The surface this nanobody covers is made of strands and loops, where a run of small and hydrophobic residues, including two consecutive glycines, is joined by several acidic side chains. It belongs to an AraC-type arabinose-binding/dimerisation domain-containing protein from Neisseriaceae.

The target sequence is MKQYTLDPQALIGGVIAEDNDQQLVQLSLQRDNEIPVYETDAIVLLIVLNGSAQITTEKETIDTRGLQVVRLEPHEAHSIRALENHTNILVVKQLTHELVFSKKLRFGSCCL

The starting nanobody is DVQLVESGGGLVQAGGSLRLSCAASGFTSRFSTYYWGRQAPGKGREWVSGIMVAVGIAAYASSVKGRFTISRDNAKNTLYLQMNNLKPEDTALYYCARYDVQGSGLVYWGQGTQVTVSS

Co-folded model of the target and the binder:
């Protein structure tokens, strides 16, 4: 069992923890701070802890507040704008394990 | 010990561009967040931009959105700030800082590099 403590006074935030399966990231934003368009090949959960934020995808824009969760699918590009000071969001990035098809990555059929 | 050394400042005309660098030395962590801040004469410090090392997520103050771009070269342990369409209001001492979430807080500062934008 591991416990993590978030810092609500952090500037921008930081990576809290990561392993092979997940990344935990804190966003700690002031009003009108923006995270430009970002995408990843993982499922992303945006857990709004407090404050409020605008989440924009190619299809829609929503406003969020504390105690709300937004799920983003793999490759769903999104941006974030904080709507008030001291907006804290816990980002859970669920990493996928891939089988690496390494036919080409090894040089030829040689010896790897 | 962590040391941060800024460079790339100078005098530029309004509408011009500069690229700032911050070379970091000492122990580095995937959990670090790096910042650019600035301080104009007679004013308080202003947060400009930050980037999280492990994930490359960046954030910007609204005053610089669309004009400034933060980036990092993890292999060189070097932080960059590309500043385009500079305005006289951007005139300030620019400094980088490092934050380690796991308990140290905002501990490490550079000396800064001066940016002066003439009208």
């Amino acid at each position: 069992m591991k416990q993590y403590t978030l810092d609500p006074q952090a500037l921008i935030g930081g990576v809290i923890a990561e392993d092979n399966d997940q990344q935990l990231v804190q966003l700690s934003l002031q009003r009108d701070n923006e995270i430009p368009v970002y995408e990843t090949d993982a499922i992303v959960l945006l857990i709004v802890l407090n404050g409020s934020a605008q989440i924009t995808t190619e299809k829609e824009t929503i406003d969020t507040r504390g105690l709300q969760v937004v799920r983003l699918e793999p490759h769903e590009a999104h941006s974030i704008r904080a709507l008030e000071n001291h907006t804290n969001i816990l980002v859970v990035k669920q990493l996928t394990h891939e089988l690496v098809f390494s036919k080409k990555l090894r040089f030829g059929s040689c010896c790897l | 010990d962590v040391q941060l050394v800024e460079s790339g400042g100078g005098l530029v005309q309004a509408g011009g561009s500069l690229r700032l660098s911050c070379a970091a030395s000492g122990f580095t962590s995937r959990f670090s967040t790096y910042y650019w801040g600035r301080q104009a004469p007679g004013k308080g410090r202003e947060w400009v931009s930050g980037i999280m090392v492990a994930v490359g997520i960046a954030a910007y103050a609204s005053s610089v959105k669309g004009r400034f771009t933060i980036s990092r070269d993890n292999a060189k342990n070097t932080l960059y700030l590309q500043m385009n369409n500079l305005k006289p209001e951007d005139t300030a001492l620019y400094y980088c800082a490092r934050y380690d979430v796991q308990g140290s807080g905002l501990v490490y500062w550079g000396q800064g590099t001066q940016v002066t934008v003439s009208s």

All structures and outcomes here are model predictions, and none comes from an experiment. Residues are numbered sequentially along each chain, without an antibody numbering scheme. Every replacement is made in the binder, and each variant is compared with the baseline, the best design up to that point.

What happens with Q102→V in CDR3, where glutamine forms a hydrogen bond to the backbone of target I16? Predicted binding is essentially unchanged, and the starting design remains the baseline. Valine gives up the hydrogen bond and rests against I16 instead, while binder A59 loses its contact with target I12. The new nonpolar contact may roughly offset those losses.

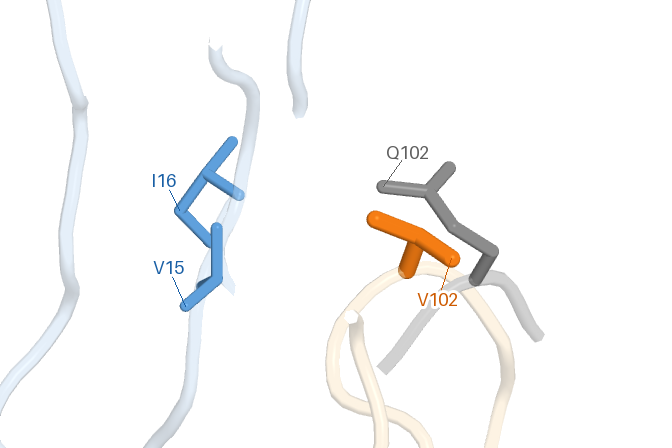
Q102→V beside target V15 and I16, with the old side chain gray, the new one orange and the target residues blue. The close-ups each come from a single predicted structure, whose polar contacts are dashed; the description keeps to bonds found in a majority of the models.

Binder T33, in CDR1, lies against target I12 and hydrogen-bonds to the backbone of G13, so how does T33→I fare? It is predicted to bind worse. The variant cannot be placed reliably on the target, so its contacts are unknown. Isoleucine keeps threonine's branching but is larger and lacks the hydroxyl, and either difference could matter.

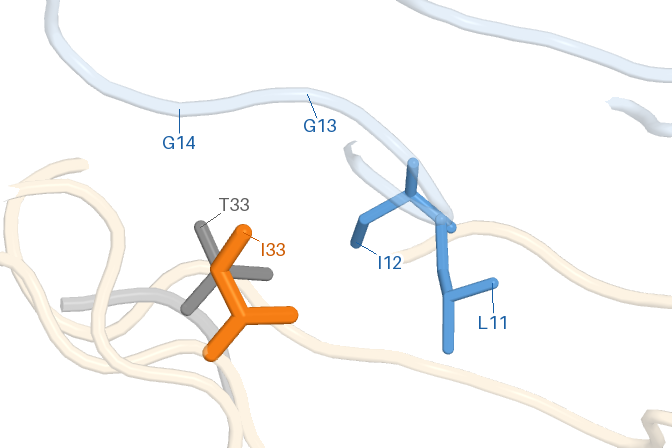
T33→I with target L11, I12, G13 and G14.

What about M52→Q, at a CDR2 methionine that spans target I12, G13, G14, V25 and L27? The calculation disfavors it and finds no dependable binding arrangement. Glutamine has a similar reach, but its amide probably pays a price for leaving water to cover this largely nonpolar patch.

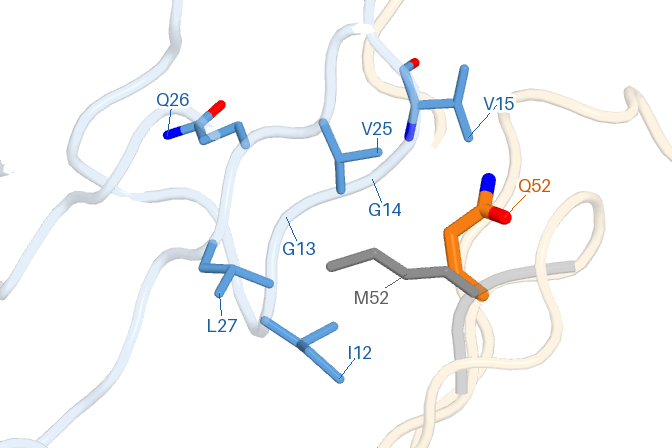
M52→Q with target I12 through V15 and V25 through L27.

Binder G50, also in CDR2, only grazes target I12; what does G50→I do? Predicted binding is reduced, and the geometry of the complex becomes uncertain. Little contact need not mean spare room: glycine may allow a close approach that a branched side chain obstructs.

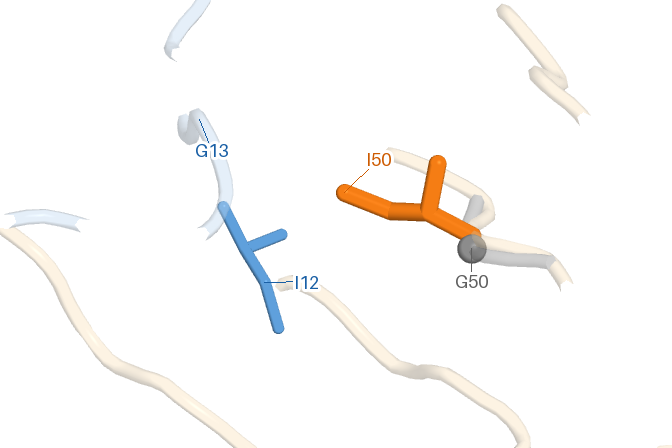
G50→I near target I12 and G13.

How does T33→M behave, with a flexible side chain in place of the threonine that meets target I12 and the G13 backbone? The result is a predicted loss, with no trustworthy picture of the contacts. Like isoleucine, methionine adds bulk and removes the hydroxyl, and its flexibility apparently does not compensate.

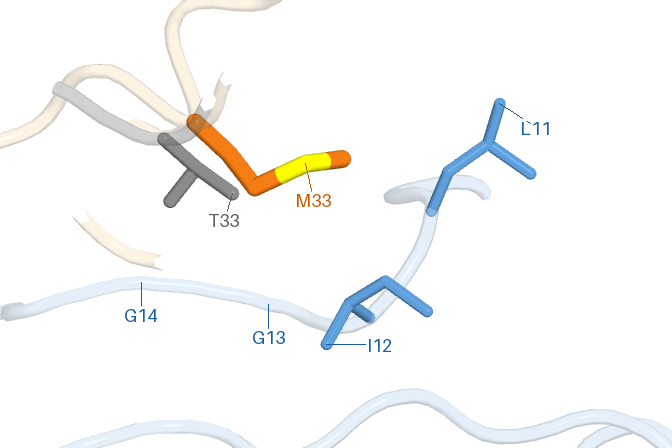
T33→M alongside target L11 through G14.

What follows from V55→Q, where the CDR2 valine leans on target V15? This replacement is predicted to be damaging, and the binder's placement is left unresolved. A compact hydrophobic group probably suits the target valine better than a longer, polar one does.

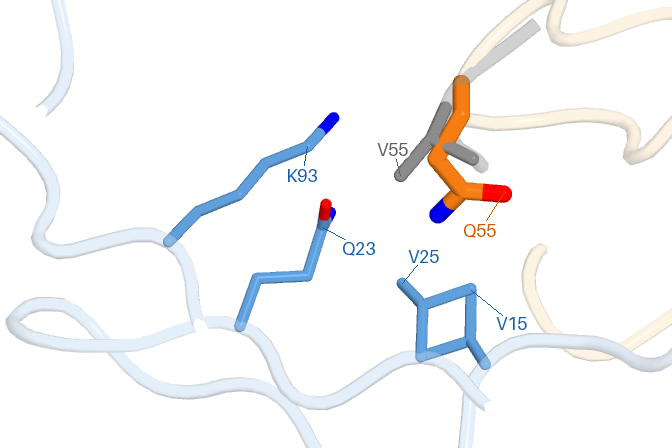
V55→Q among target V15, Q23, V25 and K93.

Binder Y99, in CDR3, hydrogen-bonds to target D7 and contacts A10, so what is the effect of Y99→N? It is predicted to be tolerated, and the baseline stays as it is. Asparagine makes no consistent contact with the target. Binder Q102 gains packing against target I16, while binder T33, V55 and V101 lose theirs against target I12, V15 and G14, respectively. These losses leave the even outcome unexplained, though it suggests that the bond to D7 is dispensable.

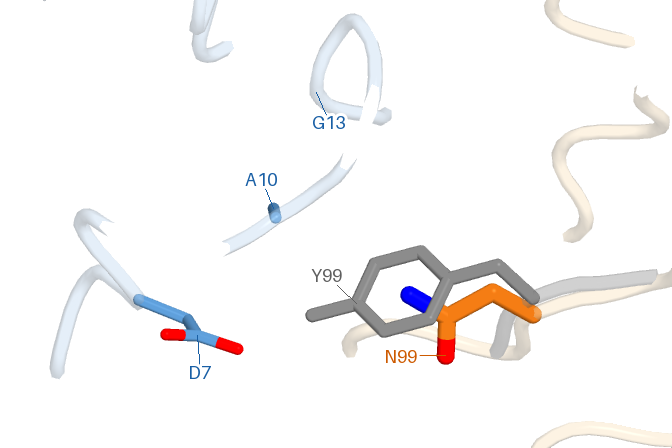
Y99→N with target D7, A10 and G13.

What does A58→W do at a CDR2 alanine that lightly brushes target E34, I35 and P36? The variant is predicted to bind worse and has no well-defined position on the target. Tryptophan may be too large for a site so near the backbone hydrogen bond between binder Y60 and target E34.

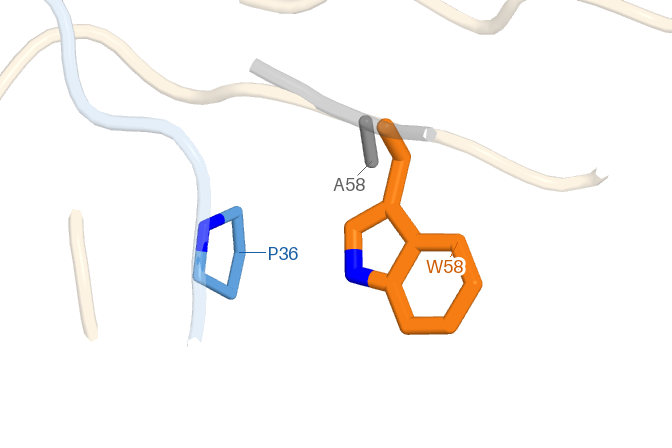
A58→W next to target P36.

How about L106→Y, at a CDR3 leucine with no persistent target contact? Predicted binding stays about the same, and the replacement is not kept. Tyrosine does not engage the target either, so this position probably lies outside the interface.

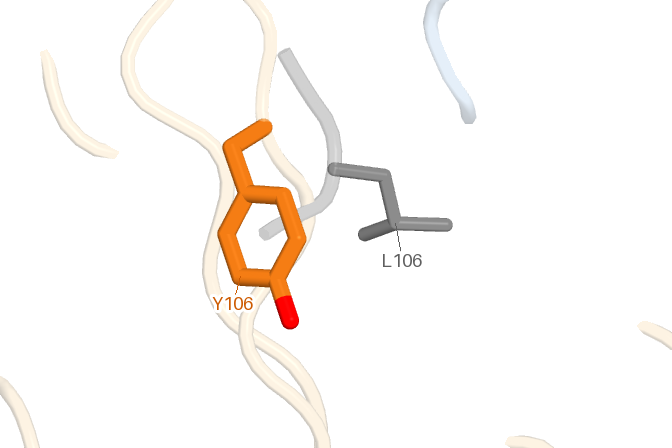
L106→Y, with the old binder laid onto the new pose and no target residue close enough to draw.

What if A58→T replaces the alanine that skims target E34, I35 and P36? Predicted binding is improved, and this variant becomes the baseline. Threonine touches the same residues just as lightly, and binder T33 loses its packing against target I12, so the contacts do not explain the gain. Threonine's preference for extended backbones might help to steady this part of the binder.

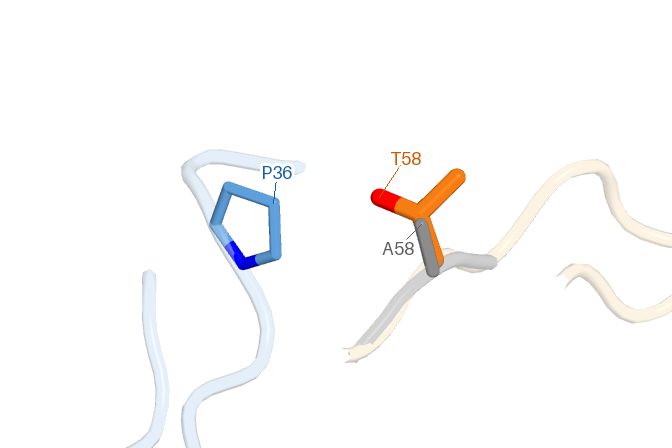
A58→T next to target P36.

With T58 in place, how does G50→R fare at the glycine that just reaches target I12? It is predicted to bind far worse, and no reliable complex emerges. Arginine would bring both bulk and charge into hydrophobic surroundings. Since nonpolar isoleucine is also disfavored, lack of space is the likely shared cause.

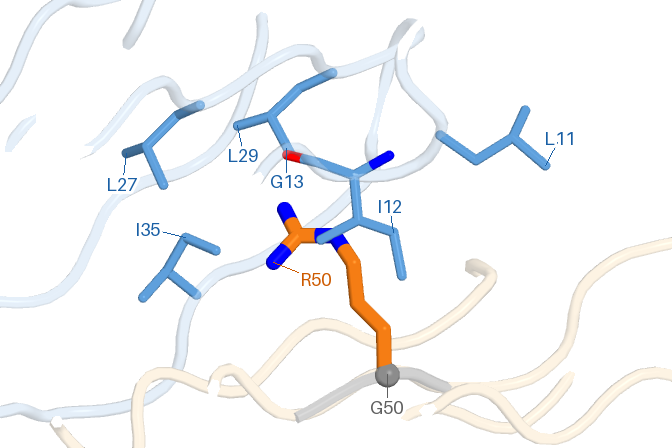
G50→R laid onto the earlier design's pose, among target L11, I12, G13, L27, L29 and I35.

Binder A54, in CDR2, makes only glancing contact with target V15, E18 and Q23; what comes of A54→L? It is a predicted gain, and L54 joins T58 in the baseline. Leucine settles against target V15 and E18, probably filling space that alanine leaves open. Even a charged residue such as glutamate offers methylene groups for a nonpolar neighbor to lie against.

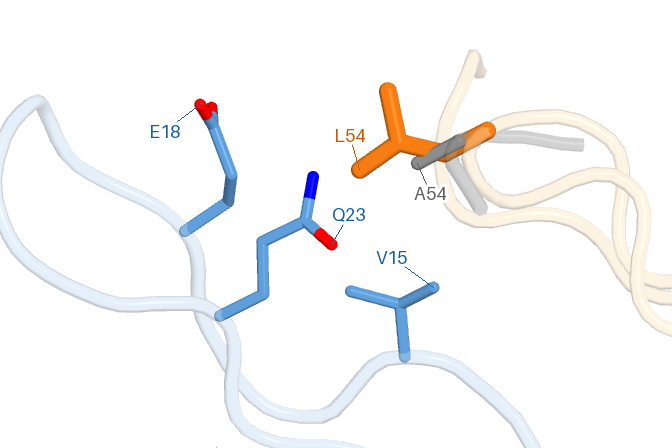
A54→L with target V15, E18 and Q23.

What happens with F31→V, when the CDR1 phenylalanine lies across target V15, A17 and E18 in this baseline? The calculation favors it, and V31 is carried forward. Of those partners, valine keeps only V15. Elsewhere, binder W47 gains contact with target L11, and binder V55 gains contact with target Q23 and a backbone hydrogen bond to target Y38. Binder Y99 lets go of target D7 and A10. The smaller side chain may allow the rest of the binder to seat more favorably.

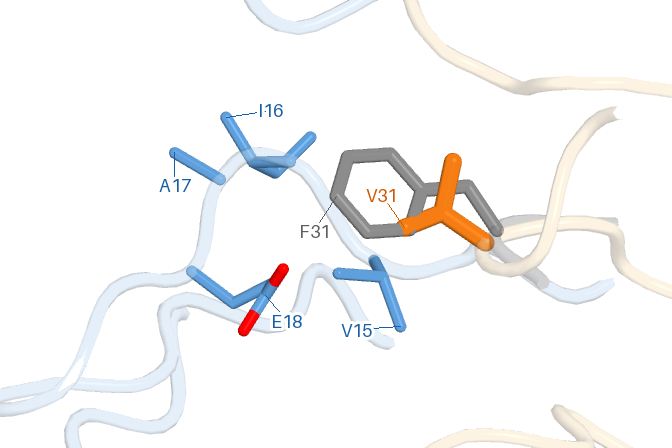
F31→V beside target V15, I16, A17 and E18.

And V31→Y, which puts an aromatic ring where valine touches target V15? Predicted binding is reduced, so valine stays. Tyrosine contacts target V15 and E18, and binder A59 meets target I12. Binder Y99 returns to target D7 and A10 while losing a hydrogen bond to the G13 backbone, and binder V55 loses its links to target Q23 and Y38. This partial reversal suggests that a ring at position 31 gains local contact at the expense of fit elsewhere.

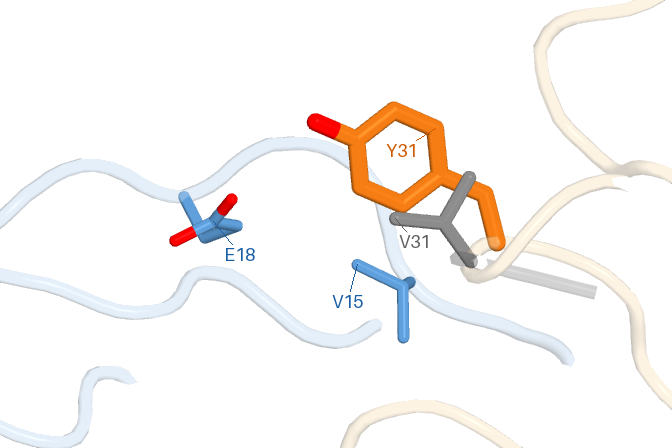
V31→Y beside target V15 and E18.

In the current baseline, binder T33 hydrogen-bonds to the backbone of target G13, so what does T33→S do by removing a methyl group? It brings a large predicted loss. Serine keeps the hydrogen bond, but binder W47 loses target L11 and binder V55 loses target Q23 and V25, while binder Y99 regains target D7 and A10. The hydroxyl alone seems insufficient. Together with the isoleucine and methionine variants, this suggests that the site needs both threonine's hydroxyl and its compact, branched shape.

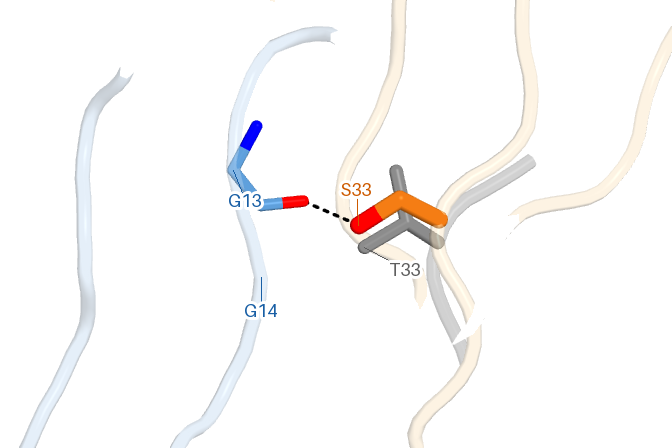
T33→S with target G13 and G14.

How does A59→K turn out, at a CDR2 alanine in faint contact with target I12, E34 and I35? It is strongly disfavored by the calculation, with no dependable placement of the binder. Although lysine could in principle pair with target E34, binder K65 already does so, and a long, charged side chain here probably crowds the target's hydrophobic residues.

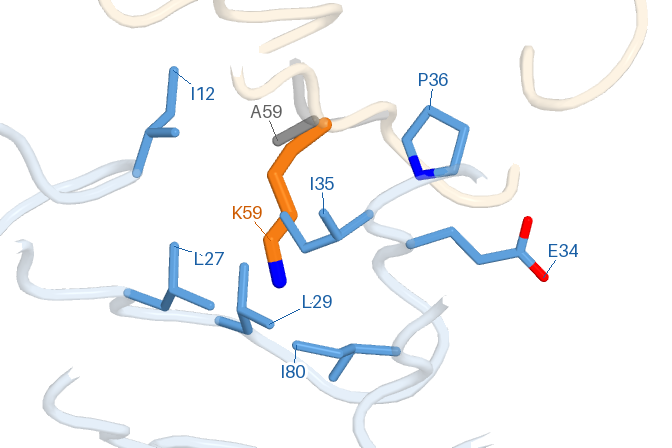
A59→K laid onto the earlier design's pose, among target I12, L27, L29, E34, I35, P36 and I80.

What is the effect of M52→S on the methionine covering target I12, G13, G14, V25 and L27? Predicted binding is greatly reduced, and the new contacts cannot be assigned with confidence. Serine is presumably too short and polar to cover the patch. Since the longer glutamine is also disfavored, nonpolar character seems to matter here, probably along with reach.

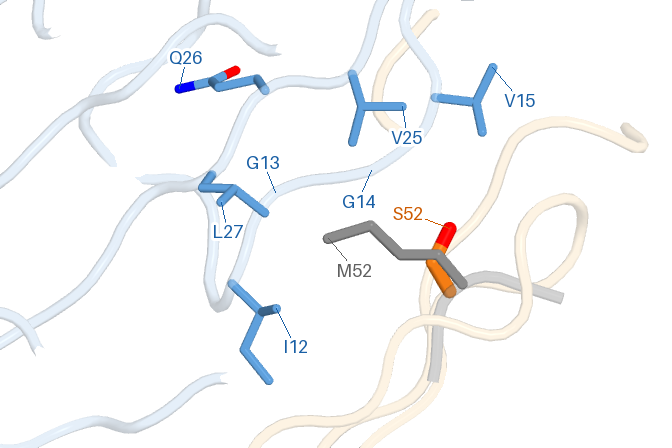
M52→S with target I12 through V15 and V25 through L27.

The best design overall carries F31→V + A54→L + A58→T. It is predicted to bind far better than the starting nanobody, and its interface is modelled with confidence.

Its sequence is DVQLVESGGGLVQAGGSLRLSCAASGFTSRVSTYYWGRQAPGKGREWVSGIMVLVGITAYASSVKGRFTISRDNAKNTLYLQMNNLKPEDTALYYCARYDVQGSGLVYWGQGTQVTVSS

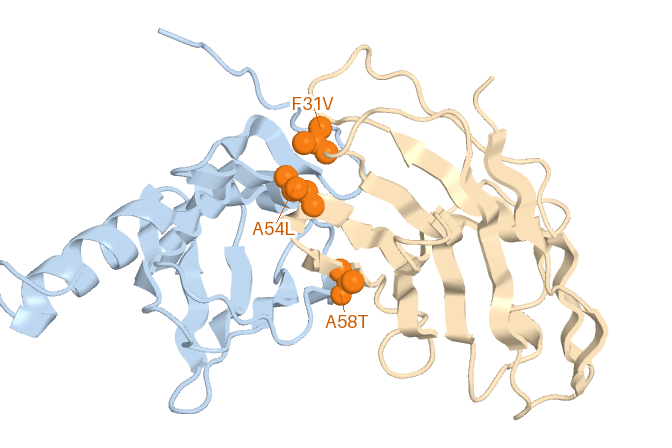
The final complex, with the target pale blue, the binder pale orange and the side chains that differ from the start as orange spheres.

What, then, does this target want from a binder? The predictions favor close, mostly nonpolar coverage of target L11 through V15, together with V25 and L27. On the binder, that means methionine at 52 and threonine at 33, whose hydroxyl meets the target's G13 backbone, supported by binder Y35, W47 and V101. Around target V15, they favor aliphatic side chains: valine at 31, leucine at 54 and valine at 55.

Polar contacts complete the modelled interface. Binder R30 and K65 form salt bridges with target E18 and E34, respectively, and binder Y60 pairs backbones with E34, although no variant tests these interactions. Binder positions 99, 102 and 106 each tolerate the replacement tried.

The predictions also favor keeping glycine at binder position 50, alanine at 59 and a modest threonine at 58. They argue against bulky or long, charged side chains at these apparently tight sites, polar replacements at 52 or 55, an aromatic ring at 31, and either enlarging or trimming the threonine at 33.